# Nanobody variants against an Acidovorax surface-adhesin E family protein

Target, a surface-adhesin E family protein from Acidovorax: MWLTITGDPQSATTDTVEVDATSAMAFESMRMVKLRVNRARPRTGFDGNPYQSYYSTAIVDCTEQKAWHRTLSLFEMPLWRGKMRIADSTEGEGREVSFAEMASNPRDRLIKAACAIALRGS

Starting nanobody, numbered sequentially along the chain: QVQLQESGGGLVQAGGSLRLSCAASGNISSLLLLGWYRQAPGKERELVASIVRDDFTYYADSVKGRFTISRDNAKNTVYLQMNSLKPEDTAVYYCAALKSVGNRIVEVIPKNFDYWGQGTQVTVSS

This is the structural model for those sequences.
């Protein structure tokens, strides 16, 4: 079940961040959560190539208030369509989760939502 | 080293259903992505559906809403449930996988896949 942190998940032209709390895993101060992001306009990825939407499994450190992408699936088109490329960070430094040029502190809201996931509660 | 073996293909009438299976001989929990490609005679191989290690799924527009990809890690098997089949779905279907190599980015295109099955024929008659 996708929880909308910001945006409109039906709109190709709206910056949207959603998190799937039902698949989240928690361990001490860490959370592993799935998120999906749509960008209103094309962005340049960390690899220099364009994307407009992505899926991610992110690691959130609730003590340090930081988040990284563990697995990142980038799409050229909005709404998770078009050519896809995948980055895997299982053995290295992951890319920091960032929402450049989005309104309303979506990063802080994502971290707050992830860190609200209860240990041993479900 | 992972070996992939498809099964479940066959002849079916339009509007029917088939379920393809892709059994892996190795440890699929370390694979980054598994997917189904198809190739009709005279056409290029096209991605049909894929499932990432974290269970995110992708579907080609031509099959969205009709096909469902799923994974059973305990059985080392990936499935493609194909409903509402059309003659245009006639093709050889291939299971393929990307291994996880860490700290790189890879396009999901046929030349980048590390493992391929032999293919299974699906024929949809009117």
């Amino acid at each position: 079940m996708w929880l909308t942190i910001t945006g409109d998940p039906q709109s190709a032209t709206t910056d949207t961040v959603e998190v799937d709390a039902t698949s989240a895993m928690a361990f001490e101060s860490m959370r592993m959560v799935k998120l999906r992001v749509n960008r209103a306009r094309p962005r340049t990825g960390f690899d220099g190539n364009p994307y407009q939407s992505y899926y991610s499994t992110a690691i959130v450190d609730c003590t340090e208030q930081k988040a990284w992408h563990r697995t990142l699936s980038l799409f050229e088109m909005p709404l998770w369509r078009g050519k896809m490329r995948i980055a895997d960070s299982t053995e290295g430094e992951g890319r920091e989760v960032s929402f450049a040029e989005m309104a309303s502190n979506p990063r802080d809201r994502l971290i707050k939502a992830a860190c609200a996931i209860a240990l041993r509660g479900s | 080293q992972v070996q992939l073996q498809e099964s479940g293909g066959g002849l079916v009438q339009a509007g029917g259903s088939l379920r393809l299976s892709c059994a892996a001989s190795g440890n699929i929990s370390s694979l980054l992505l598994l997917g189904w490609y198809r190739q009709a005679p005279g056409k290029e191989r096209e991605l049909v559906a894929s499932i990432v290690r974290d269970d995110f799924t992708y579907y080609a527009d031509s099959v969205k809403g009709r096909f469902t990809i799923s994974r059973d890690n305990a059985k080392n098997t990936v499935y493609l449930q194909m409903n509402s089949l059309k003659p245009e779905d006639t093709a050889v279907y291939y299971c393929a996988a990307l291994k996880s190599v860490g700290n790189r980015i890879v396009e999901v295109i046929p030349k980048n896949f590390d493992y391929w099955g032999q293919g299974t024929q699906v024929t949809v008659s009117s």

All structures and binding changes here are computational predictions rather than measurements.

## Variant 1: F56I

The first replacement is F56I, and predicted binding holds. In CDR2, Phe56 lies against target Trp2, Lys34, Tyr55 and Ser56. Isoleucine keeps only Lys34 and Tyr55, while binder Ile105 picks up target Leu74. The aromatic ring appears dispensable. The starting design remains the running best.

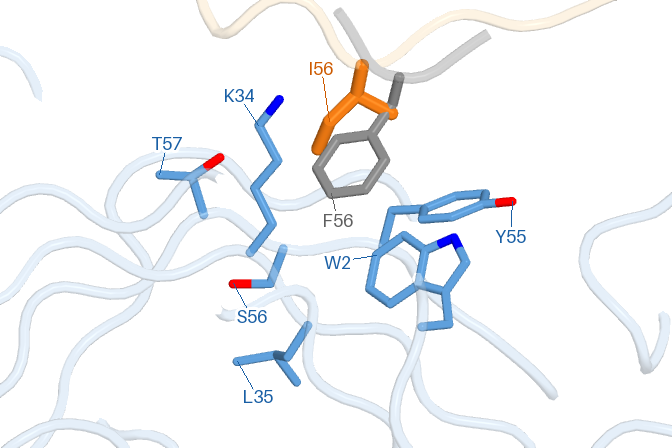
F56I near target Trp2, Lys34, Tyr55 and Ser56, with the old side chain gray, the new one orange and target residues blue. These views use one predicted model apiece and draw its polar contacts as dashes; the text goes by what most predictions agree on, which may be fewer bonds.

## Variant 2: F56K and V108L

Introduced together, F56K and V108L are a large setback for predicted binding. The complex cannot be placed reliably, so the new contacts are unknown. Lysine might be repelled by target Lys34, and leucine might fit poorly where CDR3 Val108 meets target Met84 and Ile86. Neither effect is isolated, and both replacements are dropped.

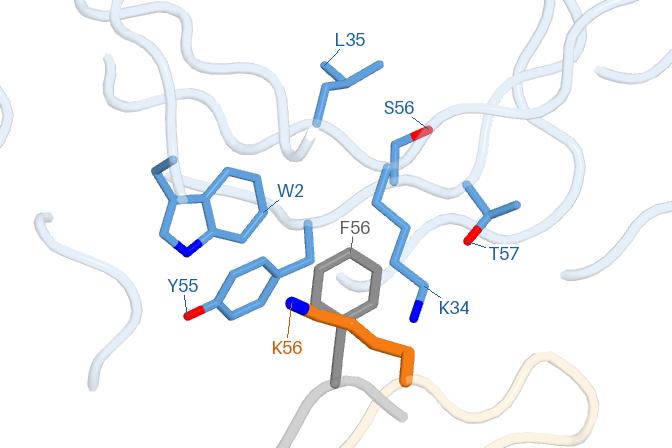
F56K with target Trp2, Lys34, Tyr55 and Ser56.

## Variant 3: L33S and R104W

Modelling L33S with R104W suggests much poorer binding. CDR1 Leu33 grazes target Met84 and Ile86, whereas serine makes no lasting contact. CDR3 position 104 stays peripheral as tryptophan. Binder Asn103 loses its backbone hydrogen bond with target Asp88, and binder Asp61 meets target Arg81. These modest shifts do not clearly explain so large a drop. The pair is discarded.

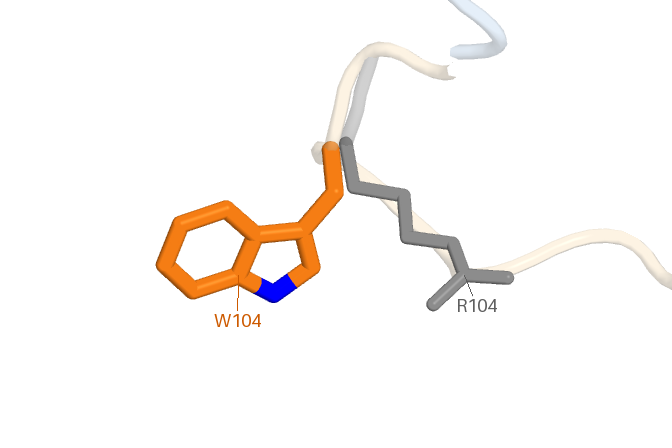
R104W, with no target residue near enough to draw.

## Variant 4: Y58H

For Y58H, the prediction is that binding improves. Both tyrosine and histidine at this CDR2 position rest against target Phe75. The smaller ring may fit that surface more comfortably, though the unchanged contact does not explain the gain. Y58H is carried forward in the running best.

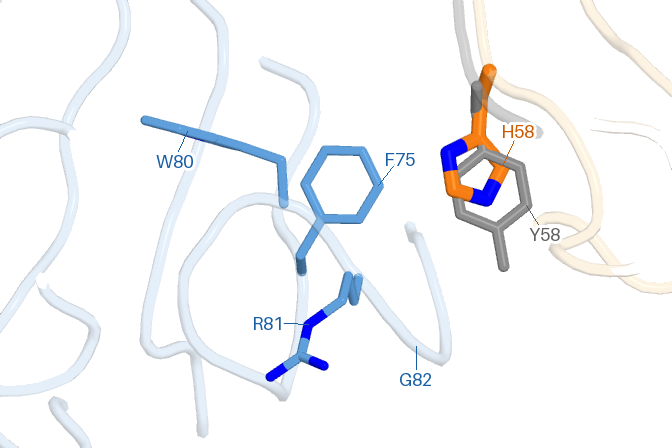
Y58H with target Phe75, Trp80 and Arg81.

## Variant 5: I105Q

Placed in the running best, I105Q is neutral for predicted binding. CDR3 Ile105 touches target Phe46, Asp47, Arg85 and Ala87, while the polar glutamine retains only Ala87. The backbone bond from binder Asn103 to target Asp88 also goes. These losses cost surprisingly little, but with no gain, Ile105 stays.

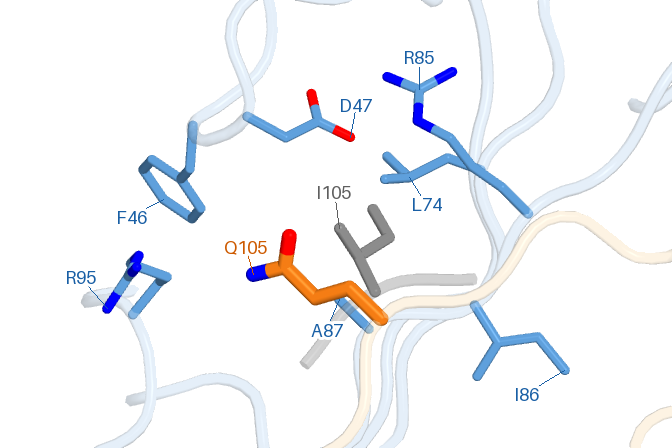
I105Q with target Phe46, Asp47, Arg85 and Ala87.

## Variant 6: N103H

Evaluating N103H suggests essentially unchanged binding in the model. CDR3 Asn103 pairs its backbone with that of target Asp88; histidine only brushes Asp88, Ser89 and Arg95. Binder Arg104 also loses a backbone bond to Asp88, so this stretch of loop seems to tolerate some loosening. The replacement is not kept.

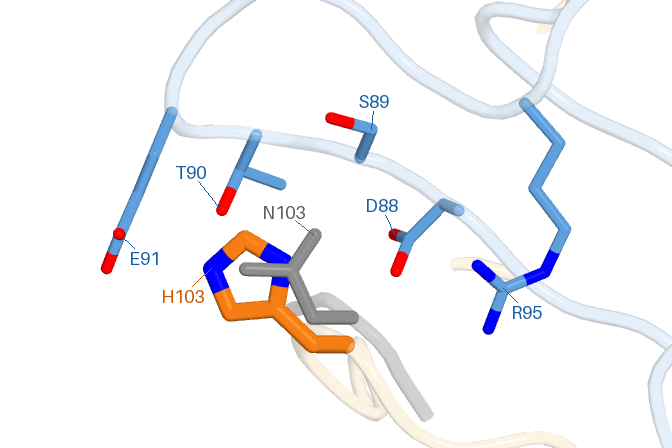
N103H with target Asp88, Ser89 and Arg95.

## Variant 7: R53E

With R53E, computed binding stays level. CDR2 Arg53 forms a salt bridge with target Asp88 and a hydrogen bond to Thr71, but sits near the target's positive Arg70. Glutamate instead bonds to target Thr57 and Thr71.

Binder Asp54 releases target Lys34 and Thr57, while binder Asp55 gains a salt bridge with Lys34 and approaches the target's negative Asp20. Gains and losses plausibly cancel, and Arg53 stays.

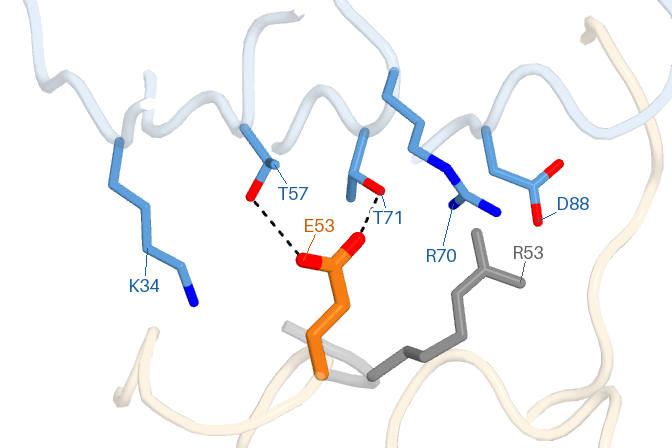
R53E with target Thr57, Arg70, Thr71 and Asp88.

## Variant 8: T57L

Introduced into CDR2, T57L makes little difference to expected binding. Threonine and leucine both just skim target Tyr55, so the added hydrophobic surface probably finds little to cover. A new salt bridge between binder Asp54 and target Arg70 brings no net benefit. The running best is unchanged.

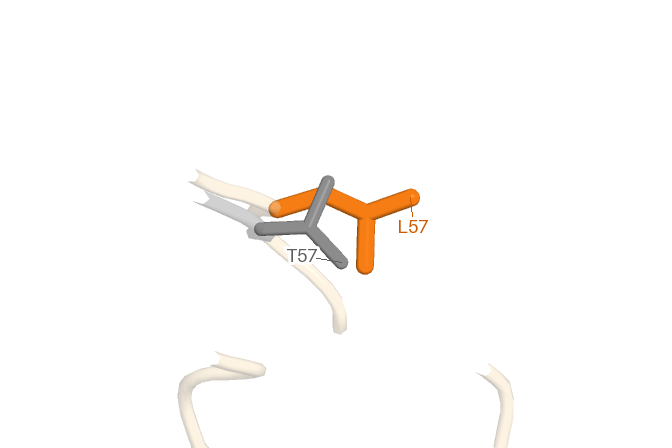
T57L, with no target residue close enough to show.

## Variant 9: L98I

Modelling L98I points to about the same binding. CDR3 Leu98 has only a glancing contact with target Ile86, and isoleucine has no consistent one. There appears to be little to lose here, and Leu98 remains.

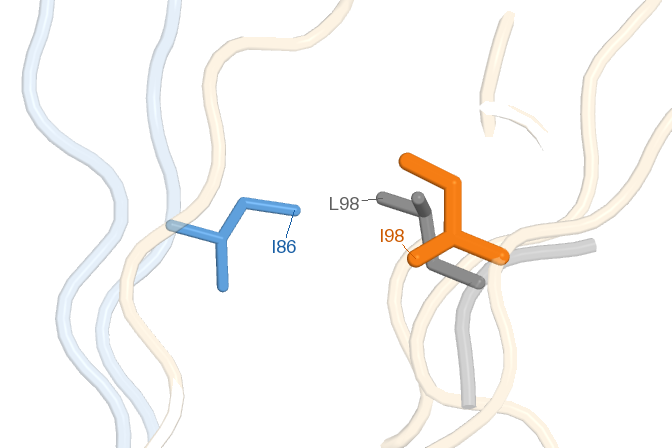
L98I with target Ile86.

## Variant 10: F56S

Next is F56S, and predicted binding holds. Of the ring's target partners, serine keeps just Tyr55. Binder His58 now reaches target Tyr55 and Met84, and binder Ile105 reaches target Ile86, while binder Arg104 loses its backbone bond to Asp88. Neighbours may be compensating for the missing ring. Phe56 is retained.

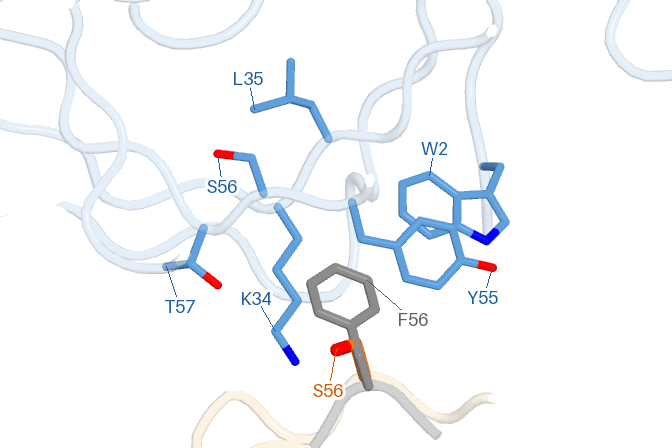
F56S with target Trp2, Lys34, Tyr55 and Ser56.

## Variant 11: V108F

In this binder, V108F is a major setback for modelled binding. Like valine, phenylalanine makes a backbone bond with target Met84 and lies against Met84 and Ile86. Binder His58 gains Met84, Ile105 gains Ile86 and Arg104 loses its bond to target Asp88, but the neutral F56S shares those shifts.

The contacts therefore do not explain the drop. A reasonable inference is that the ring is too bulky where the two backbones pair. Val108 stays.

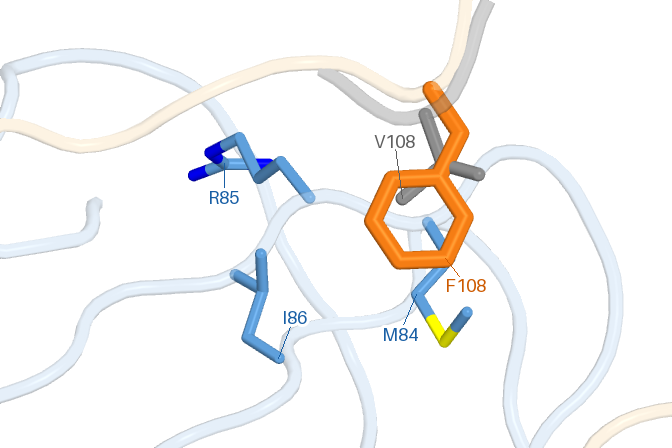
V108F with target Met84, Arg85 and Ile86.

## Variant 12: G102N and I105L

The calculation for G102N with I105L suggests better binding. CDR3 Gly102 hardly reaches target Asp88, whereas asparagine hydrogen-bonds to the backbone of target Thr90 and Glu91 and to the Thr90 side chain. Leu105 keeps isoleucine's partners and adds the target's hydrophobic Leu74 and Ile86. Binder Arg104 loses its backbone bond to Asp88.

The polar bonds, the wider packing or both could be responsible. Both replacements enter the running best.

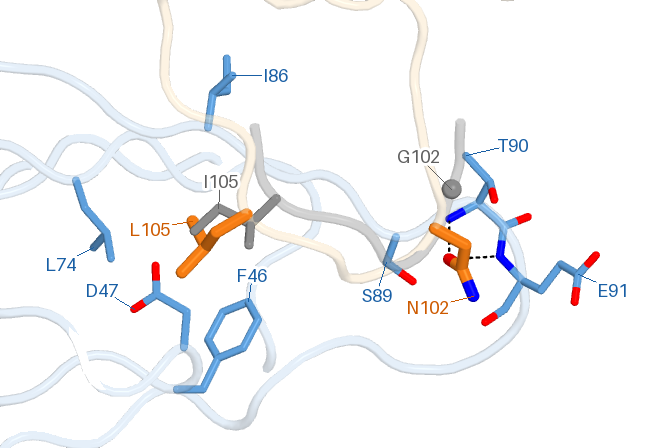
I105L and G102N with target Phe46, Leu74, Ile86, Thr90 and Glu91.

## Variant 13: D55W and N102H

For D55W with N102H, predicted binding worsens. CDR2 Asp55 only grazes target Lys34; tryptophan bonds to it through the backbone and covers target Met32, Thr57 and Thr71. Binder Asp54, however, loses its hold on Lys34 and Thr57. His102 leans on target Ser89 and Thr90 without asparagine's hydrogen bonds.

Trading polar bonds for bulk may be the cost, at either site. Neither replacement is kept.

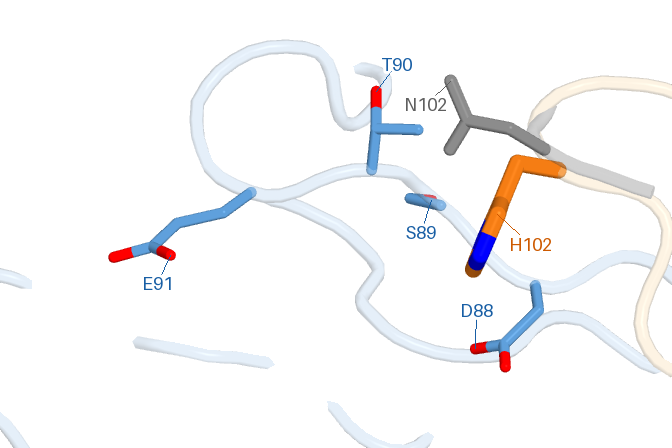
N102H with target Asp88, Ser89, Thr90 and Glu91.

## Variant 14: D54P and V108M

Made together, D54P and V108M set computed binding back. Proline, which lacks both a backbone NH and a polar side chain, still touches target Thr57 but loses aspartate's hydrogen bonds to it and Lys34. Binder Asp55 gains a salt bridge with Lys34. Met108 preserves valine's contacts with a longer side chain. Either lost bonds or crowding could matter, and the pair is dropped.

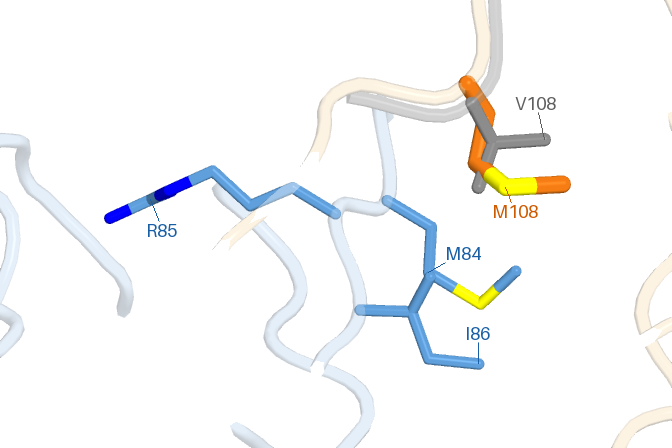
V108M with target Met84, Arg85 and Ile86.

## Variant 15: L105N and V108W

Modelling L105N with V108W suggests far poorer binding. No dependable arrangement of the complex emerges, leaving only the old contacts to reason from. Asparagine would remove hydrophobic packing near target Phe46 and Leu74, and tryptophan might crowd target Met84 and Ile86. The results for I105Q and V108F make tryptophan the likelier cause, without proving it. The running best stands.

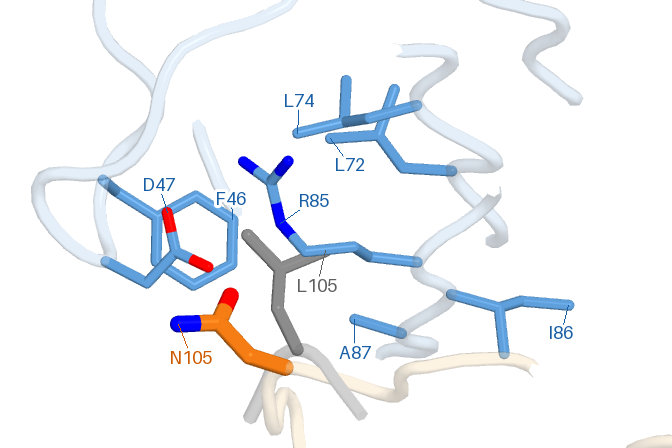
L105N laid onto the earlier design's pose, with target Phe46, Leu74 and Ile86.

## Variant 16: V101T

With V101T, predicted binding improves. CDR3 Val101 makes scant contact with target Asp88. Threonine is similar in size but carries a hydroxyl, and it bonds to both the side chain and backbone of Asp88. It adds a bond from its own backbone and rests against target Ala87. These gains appear to outweigh the lost bond from binder Asn102 to the target's Thr90 backbone. V101T is kept.

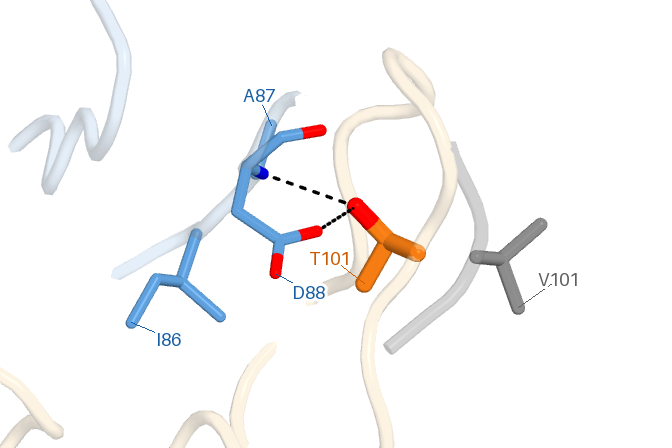
V101T with target Ile86, Ala87 and Asp88.

## The overall best design

Variant 16 combines Y58H, V101T, G102N and I105L. It is predicted to bind far better than the start, and its interface is modelled with confidence.

Final sequence: QVQLQESGGGLVQAGGSLRLSCAASGNISSLLLLGWYRQAPGKERELVASIVRDDFTHYADSVKGRFTISRDNAKNTVYLQMNSLKPEDTAVYYCAALKSTNNRLVEVIPKNFDYWGQGTQVTVSS

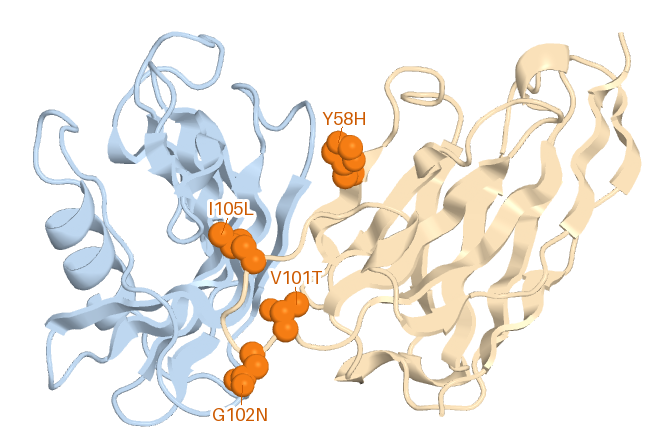
The final complex, with the target pale blue, the binder pale orange and side chains that differ from the start as orange spheres.

## What this target wants from a binder

The predictions favor a CDR3 that runs along the target strand from Met84 to Asp88. Binder Val108, Val106 and Asn103 pair their backbones with target Met84, Ile86 and Asp88, respectively. Aliphatic binder residues Leu32, Leu33, Val52, Leu105 and Val108 gather around target Ile86.

Near target Asp88, the models favor small hydrogen-bonding side chains: binder Ser100, Thr101 and Asn102. Threonine's benefit is isolated, while Asn102 shares its credit with Leu105. In CDR2, histidine is preferred to tyrosine at position 58, against target Phe75, and Asp54 supplies hydrogen bonds to target Lys34 and Thr57. Binder positions 53, 56, 57, 98 and 103 tolerate the single replacements tried, as does 105 with glutamine.

The clearest thing to avoid is bulk at binder position 108. Every variant that enlarges the valine has poorer predicted binding, although only phenylalanine is tested alone. Variants that remove the Asp54 hydrogen bonds do no better and sometimes worse, and L33S with R104W is strongly disfavored as a pair.